Client: The target is the Gfo/Idh/MocA-like oxidoreductase N-terminal domain-containing protein from Streptomyces: MTGNPNAPLRVALVGYGLAGSVFHAPLIAATEGLTLDTVVTSNEERRAQARAEFPGVRFAASPDELWPRADELDLIVIASPTRPTSDSRRPPSRPVCR

The starting antibody Fv, numbered sequentially along each chain, is: VH: EVQLVESGGGLIQPGGSLRLSCAASGFSRRVGIMSWVRQAPGKGLEWVSVIYGETITGYADSVKGRFTISRDNSKNTLYLQMSSLRAEDTAVYYCARVKMGALDYWGQGTMVTVSS VL: DIQMTQSPFTLSASVGDRVTITCRASQSFIFMLNWYQQKPGKAPKLLIYAGSHLHSGVPSRFSGSESGTDFTLTISSLQPEDFATYYCQQADLLSYTFGQGTKVEIK

Predicted structure:
């Protein structure tokens, strides 16, 4: 099961809006030791954009789809300010990662 | 067998410096994300620092500017360089492996006491 | 910084009881709420990651749930080995935070 000990850390990026596409994805891609493995978004326009910018990137429609693949991933970067809960909708908060 | 073993703890005077080490062994995958967490006697857990690979680091505000996390991947060793130590830095220091934001393997800890 | 407030700080219970521990975040975040168990003199152990997913080897009597900024750890039928201190923890890329802890004691 184990890969190359020097293989890049596989990053799942949650959100591909302005913060995700302009800040987080380029930063991940430019960082030695990291690779952008998965973008979490259900928006087809954002998926098309991410696919064009990072060929071979995988997708998930929601964060819940990541957990069955946890052994294929190393870290999550959150670009979305908030997510809806089962009990309520909250206004977006400031991003948790800059 | 997976093991994380901290060392380098001890008694130090306020204002002093100390370097902690964490030796990692038995992992079947790259140990790419590591963290330090401390616990003052009788108190709760406090996150201290995290390192991704060799260069991307994060610090708790309480230690920023005084502590430096680093690692030597050729020796599979994590370090915490502590300087300008204060009494409130007295704690057991744990190293841990991070996976998807969770600390899934922990060492047994090393005690640092900062006291006159 | 996201602050994590646990309640209660101390909980007295008997074997067989249903135990509920709550962790409240000062603002919303996604994915990175984890739960740990710590016994005296020992390092913490991961129980639940990402709000509700059991770590390998964790008994099914443990469960996690979330509603907004409220996260709950439940032990459906408390066992003698479950008397311990429990911590929640949020993670972001460069900033992690633990709750203050909840000590579960024998009634």
């Amino acid at each position: 099961m184990t890969g190359n000990p020097n293989a890049p850390l596989r990053v799942a990026l949650v959100g591909y809006g302005l913060a995700g596409s302009v800040f987080h994805a380029p930063l991940i891609a430019a960082t030695e030791g990291l690779t952008l493995d998965t973008v979490v978004t259900s928006n087809e326009e954002r998926r098309a954009q991410a696919r064009a910018e990072f060929p071979g990137v995988r997708f998930a429609a929601s964060p819940d789809e990541l957990w069955p693949r946890a052994d294929e991933l190393d870290l999550i970067v959150i670009a979305s300010p908030t997510r809806p809960t089962s009990d309520s909708r909250r206004p977006p908060s400031r991003p948790v990662c800059r | 067998e997976v093991q994380l073993v901290e060392s380098g703890g001890g008694l130090i005077q306020p204002g002093g410096s100390l370097r902690l080490s964490c030796a990692a062994s038995g992992f079947s995958r790259r140990v790419g994300i590591m963290s330090w967490v401390r616990q003052a006697p009788g108190k709760g857990l406090e996150w201290v620092s995290v390192i991704y690979g060799e260069t991307i680091t994060g610090y708790a505000d309480s230690v920023k500017g005084r502590f430096t996390i680093s690692r030597d991947n050729s020796k599979n060793t994590l370090y915490l360089q502590m300087s300008s130590l204060r009494a409130e830095d007295t704690a057991v220091y744990y190293c841990a492996r991070v996976k998807m934001g969770a600390l899934d393997y922990w060492g047994q800890g090393t005690m640092v006491t900062v006291s006159s | 910084d996201i602050q994590m407030t646990q309640s209660p700080f101390t909980l007295s219970a008997s074997v067989g009881d249903r135990v509920t521990i709550t962790c409240r975040a000062s603002q919303s975040f996604i994915f990175m709420l984890n739960w740990y168990q710590q016994k005296p003199g020992k390092a913490p152990k991961l129980l639940i990651y990402a709000g509700s997913h059991l770590h390998s080897g964790v008994p099914s009597r443990f469960s996690g749930s979330e509603s907004g900024t409220d996260f709950t750890l439940t032990i459906s039928s408390l066992q003698p080995e479950d008397f311990a201190t429990y911590y929640c923890q949020q993670a972001d890329l460069l900033s992690y935070t633990f709750g203050q802890g909840t000590k579960v004691e024998i009634k």

Consultant: Every structure and outcome here is a computed prediction, not a measurement.

Client: Suppose heavy G32H/G53P is introduced. What happens to binding?

Consultant: It is predicted to weaken greatly. Both glycines sit at the edge of target Leu9, and the variant has no reliable pose. Histidine may crowd that spot, or proline may distort CDR-H2.

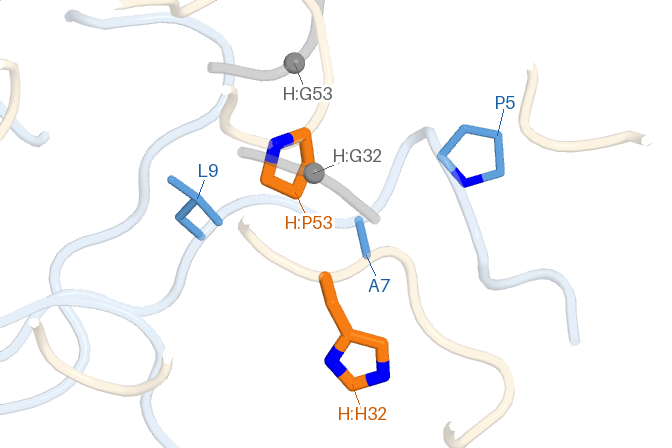
Heavy G32H/G53P near target Pro5, Ala7 and Leu9, with old side chains gray, new ones orange and target residues blue. Each close-up shows one of several predicted models, with close polar atoms joined by dashes; some don't hold up in repeat predictions, and the text doesn't count them.

Client: Does light Y49G/D92H sacrifice binding strength?

Consultant: Yes, predicted strength drops. Light Tyr49, in the framework, rests against target Trp67, while light Asp92 has no lasting contact. Losing the aromatic ring is a plausible cause, though the variant's placement is uncertain.

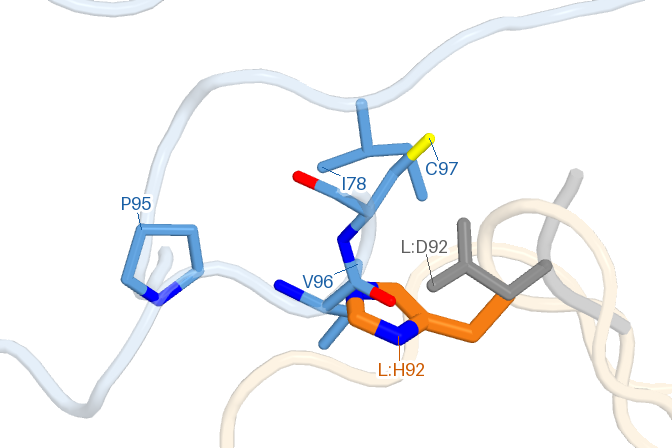
Light D92H, overlaid on the earlier pose, near target Ile78, Pro95, Val96 and Cys97.

Client: Rank heavy R29K with light I30L against the best design so far. Which binds more strongly?

Consultant: Neither; they are predicted to be equivalent. Heavy Arg29 lies near the like charge of target Arg10. In a shifted pose, the lysine makes a backbone hydrogen bond to target Thr2 and heavy Asn73 meets target Pro5, for no net gain. Light position 30 stays unengaged.

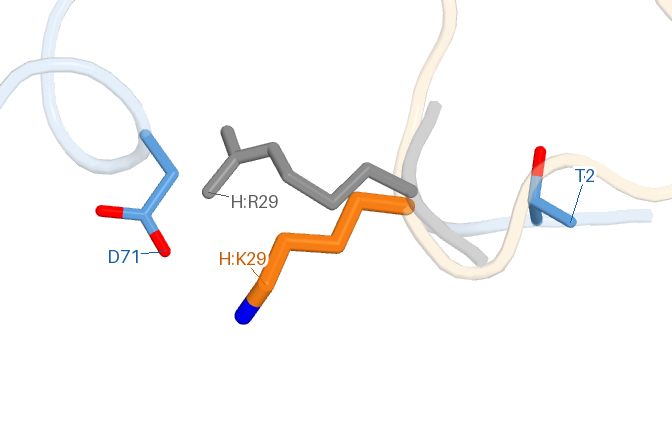
Heavy R29K near target Thr2 and Asp71, with the old binder overlaid on the new pose.

Client: Is complex formation favoured or disfavoured by light S28R/I30V?

Consultant: Neither, by prediction. Light Ser28 only grazes target Arg90, and neither new residue holds a contact. The pose moves and heavy Arg30 stops packing against target Pro5, at no evident cost.

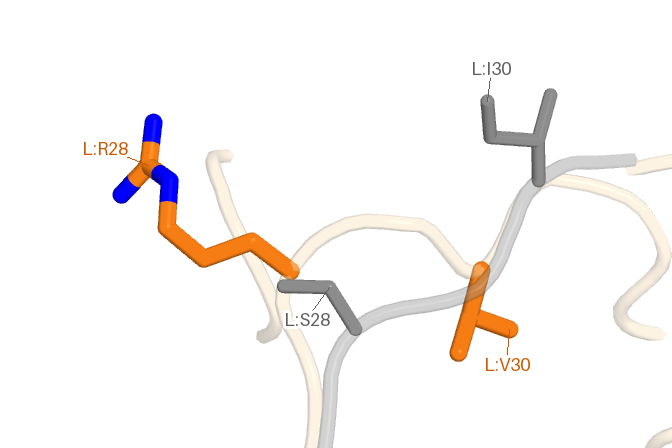
Light S28R/I30V, with the old binder overlaid on the new pose and no target residue close enough to draw.

Client: If I introduce heavy R29H/I33W/M100W, what happens to binding?

Consultant: Predicted binding falls sharply. Heavy Ile33 fits against target Leu9 and Leu75, while heavy Met100 lies along target Trp67 and Leu73 through Ile76. Tryptophan may be too bulky at either site, but with no dependable pose and heavy Arg29 also replaced, no single edit takes the blame.

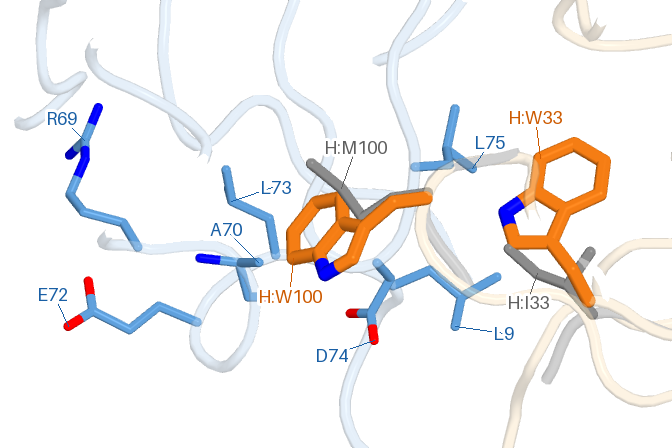
Heavy I33W/M100W, overlaid on the earlier pose, near target Leu9, Ala70, Leu73, Asp74 and Leu75.

Client: Suppose the binder carries heavy G32T/I56V. How does it fare?

Consultant: Binding is expected to weaken, and the pose becomes uncertain. Valine shortens a side chain that touches target Thr31 and Leu34, while threonine adds a branched one beside target Leu9. Either lost packing or crowding could be responsible.

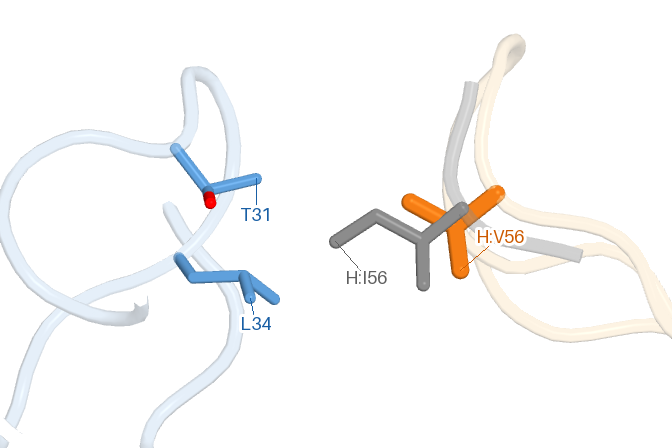
Heavy I56V beside target Thr31 and Leu34.

Client: Does heavy G32F with light D92G sacrifice strength?

Consultant: Yes, the predicted loss is large. No convincing pose emerges, as with the other designs replacing heavy Gly32. That suggests glycine's small size or backbone freedom matters near target Leu9, although each of those designs carries a second edit.

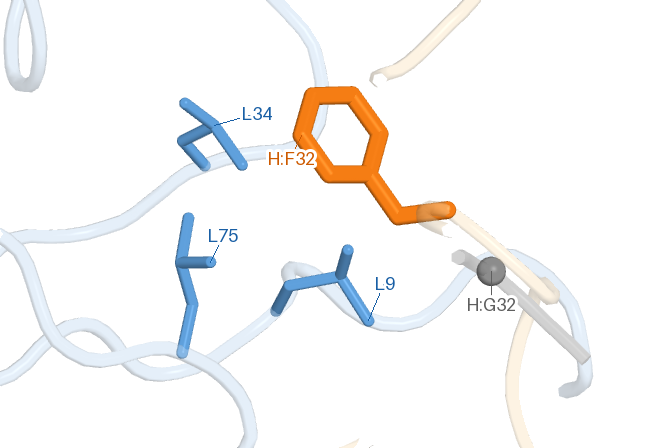
Heavy G32F near target Leu9, Leu34 and Leu75.

Client: Which binds more strongly, heavy I33F with light F31Y/Y49R, or the best design so far?

Consultant: The best design so far, still the starting one, by a wide predicted margin. Like heavy Ile33 and light Tyr49, light Phe31 covers hydrophobic surface, in its case target Val14, Pro63, Trp67, Ile76 and Ile78. Extra bulk, a hydroxyl or a charge could each upset that packing, but the variant cannot be placed reliably.

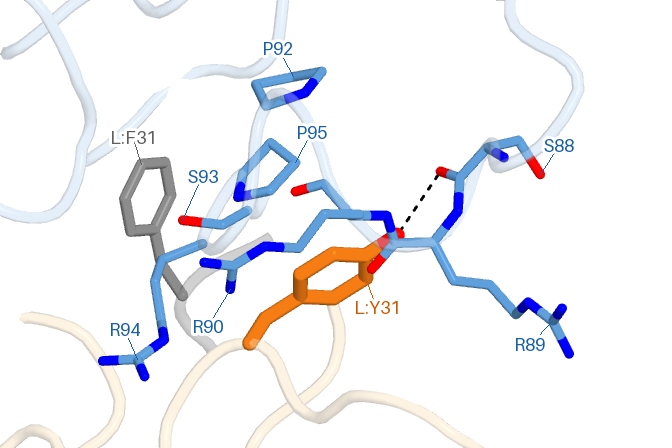
Light F31Y with target Ser88, Arg89, Arg90 and Pro92 through Pro95.

Client: Is complex formation favoured or disfavoured by light S28Q/I30Y?

Consultant: Neither; predicted binding is about the same, so these CDR-L1 edits are not kept. Light Tyr30 packs against target Ile78, where the isoleucine has no lasting contact, but glutamine gives up the serine's faint touch on target Arg90, and heavy Met100 leaves target Leu75. Gains and losses may cancel.

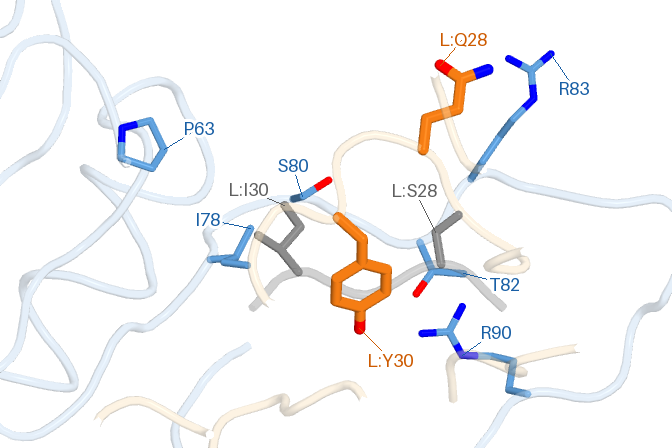
Light S28Q/I30Y near target Pro63, Ile78, Thr82, Arg83 and Arg90.

Client: If I introduce heavy Y52I with light M32L, what happens to binding?

Consultant: Predicted binding increases greatly, making this the best design so far, and both edits are carried forward. Heavy Ile52 keeps the tyrosine's contact with target Leu75. Light Met32 only brushes target Ile76, whereas leucine packs against it and target Trp67 and Arg98. The pose shifts, drawing light Phe31 off target Pro63, Trp67 and Ile76. Branched aliphatic side chains may fit this largely hydrophobic surface better, though the edits' contributions cannot be separated.

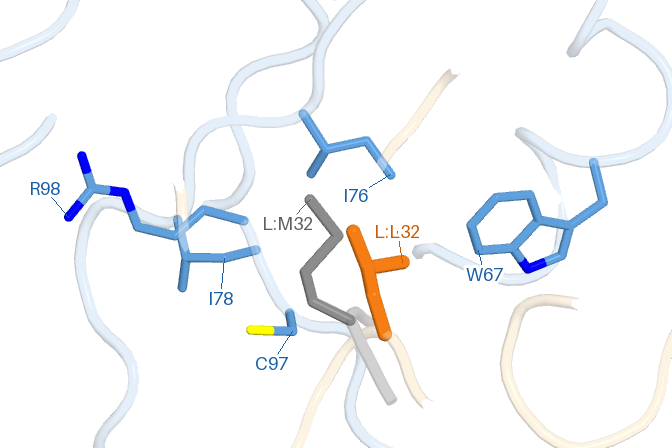
Light M32L near target Trp67, Ile76, Ile78 and Arg98.

Client: Suppose heavy R30G/V31M/G101N is added. What happens to binding?

Consultant: It is predicted to improve, and all three edits are kept. Heavy Gly101 has no stable contact, but asparagine packs against target Ile76 and hydrogen-bonds to its backbone. Heavy Gly30 gives up the arginine's hold on target Pro5, and heavy Met31 stays unengaged. As the pose shifts, light His53 hydrogen-bonds to target Trp67, and heavy Met100 trades packing on target Asp74 and Leu75 for Ala70. Asparagine's bond to the strand is a plausible, though not isolated, cause.

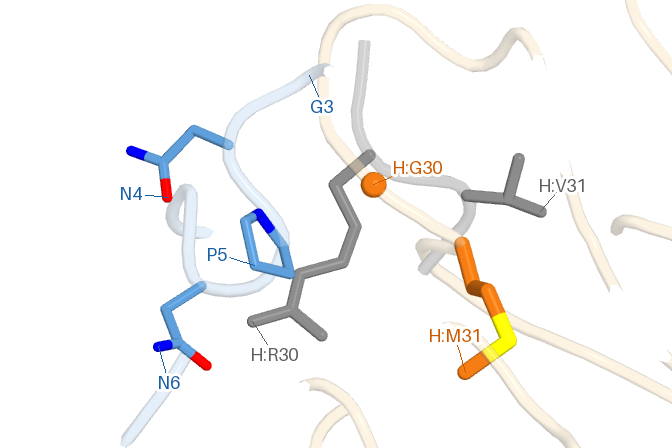
Heavy R30G/V31M near target Gly3, Asn4, Pro5 and Asn6.

Client: Does light I30D/H53Q sacrifice binding strength?

Consultant: No, predicted strength improves, and this becomes the best design so far. Light Asp30 reaches target Ile78, which the isoleucine does not. Light Gln53 still leans on target Trp67, without histidine's hydrogen bond, and light Phe31 regains target Pro63 and Trp67. Better seating of CDR-L1 may outweigh the lost bond.

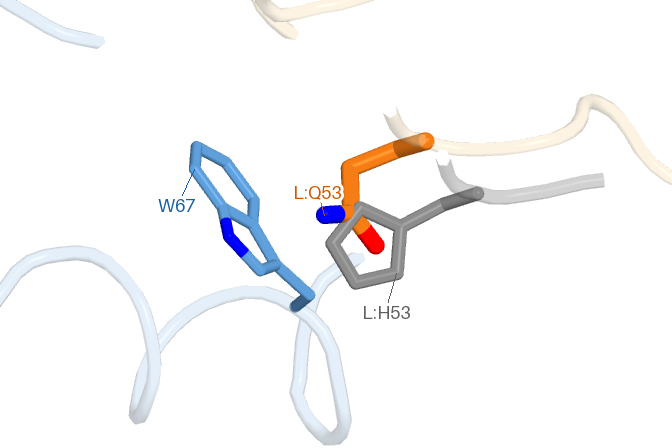
Light H53Q beside target Trp67.

Client: How does heavy S28T with light F31L rank against the best design so far?

Consultant: They look equivalent in the prediction, so neither edit is kept. Light Leu31 meets target Pro63, Trp67 and Ile78 just as phenylalanine does, suggesting that an aromatic ring is optional there. Heavy position 28 has no lasting contact either way.

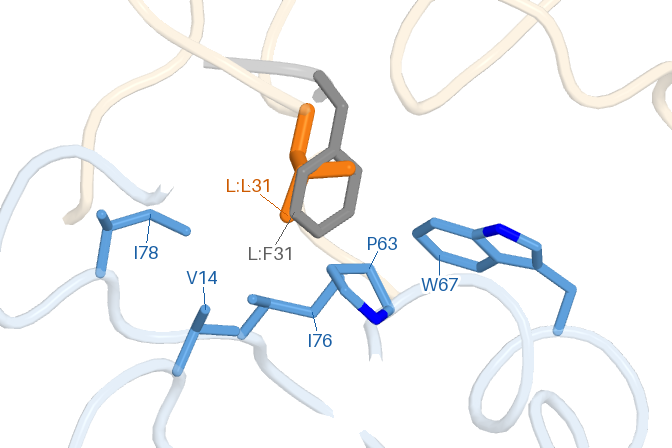
Light F31L among target Val14, Pro63, Trp67, Ile76 and Ile78.

Client: Is complex formation favoured or disfavoured by heavy S28T/T55R/M100L?

Consultant: Neither; computed binding is about the same. Heavy Leu100 loses target Trp67 but adds packing on target Asp74 and keeps the backbone-to-backbone hydrogen bond there, which involves no side-chain atoms. Heavy Arg29 slips off target Ala7, and the other edited positions stay unengaged.

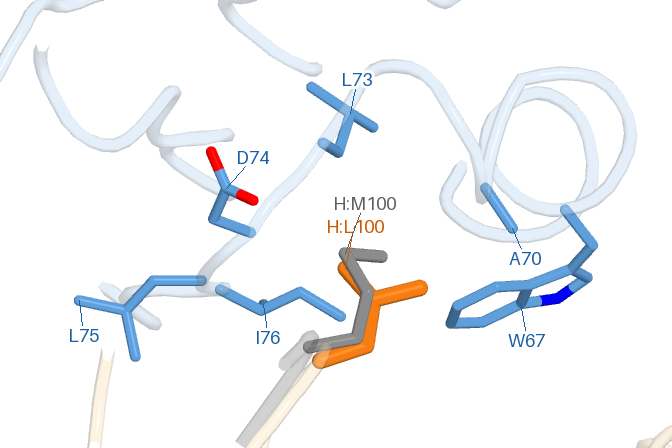
Heavy M100L near target Trp67, Ala70 and Leu73 through Ile76.

Client: If I introduce heavy G53T/G58H with light L94Y, what happens?

Consultant: Predicted binding stays put. Heavy Thr53 gains contact with target Leu34 and light Tyr94 with target Pro95, while heavy His58 finds no partner. The contacts do not explain why the added packing brings no benefit.

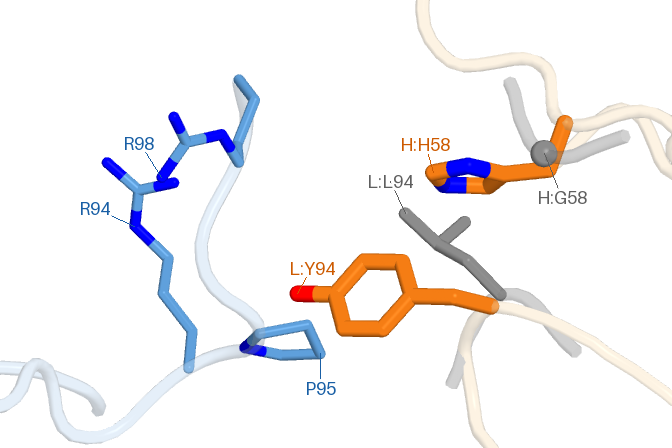
Light L94Y and heavy G58H with target Arg94, Pro95 and Arg98.

Client: Suppose heavy N101S and light S28N are introduced. What happens to binding?

Consultant: It is predicted to weaken. Heavy Ser101 only skims target Ile76, losing the hydrogen bond to its backbone, and light Asn28 loses faint contact with target Thr82 and Arg83. The pose shifts, moving heavy Met100 from target Trp67 and Ala70 to Asp74 and Leu75. Earlier designs tolerate edits at light position 28, so the shorter side chain at heavy position 101 is the likelier cause.

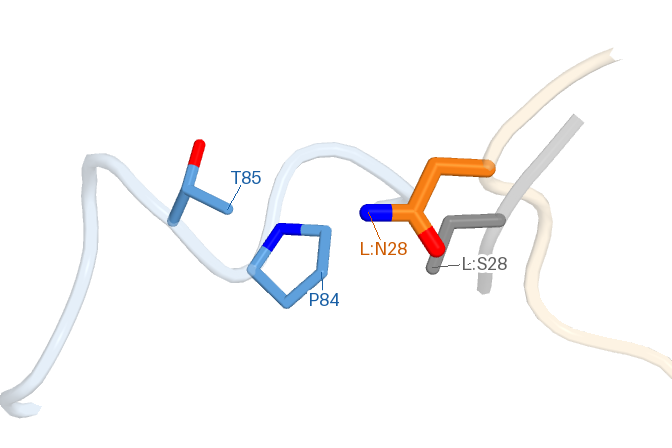
Light S28N near target Pro84 and Thr85, with the old binder overlaid on the new pose.

Client: Which design is best overall?

Consultant: The one with heavy R30G/V31M/Y52I/G101N and light I30D/M32L/H53Q. Its interface is confidently modelled, and it is predicted to bind far better than the start: VH: EVQLVESGGGLIQPGGSLRLSCAASGFSRGMGIMSWVRQAPGKGLEWVSVIIGETITGYADSVKGRFTISRDNSKNTLYLQMSSLRAEDTAVYYCARVKMNALDYWGQGTMVTVSS VL: DIQMTQSPFTLSASVGDRVTITCRASQSFDFLLNWYQQKPGKAPKLLIYAGSQLHSGVPSRFSGSESGTDFTLTISSLQPEDFATYYCQQADLLSYTFGQGTKVEIK

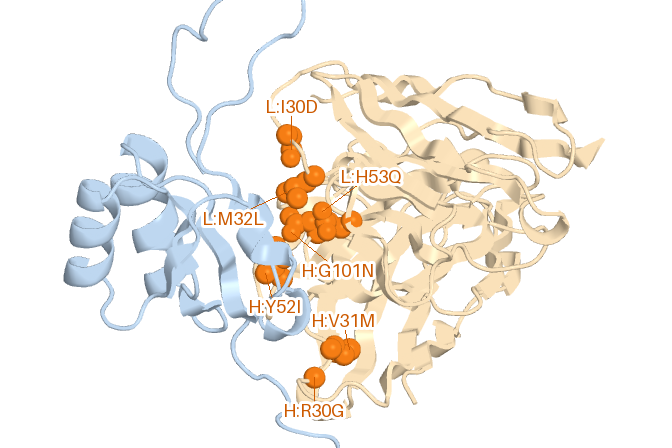
The final complex, with the target pale blue, the binder pale orange and side chains that differ from the start as orange spheres.

Client: What does this target want from a binder?

Consultant: The predictions favour hydrophobic cover without excess bulk. Light Phe31, Tyr49, Ala50 and Gln53 surround target Trp67, light positions 30 to 32 meet target Ile78, and heavy Ile33 covers target Leu9 and Leu75. Leucine appears acceptable at light 31 and heavy 100, and the largest gain comes with heavy Ile52 and light Leu32 together.

They also favour polar anchoring by CDR-H3: heavy Lys99 forms a salt bridge with target Asp74, heavy Met100 pairs with that residue's backbone, and heavy Asn101 bonds to the backbone of target Ile76.

Though drawn from combined edits, the predictions argue against replacing heavy Gly32 or light Tyr49, putting large aromatics at heavy 33 or 100, and shortening heavy Asn101.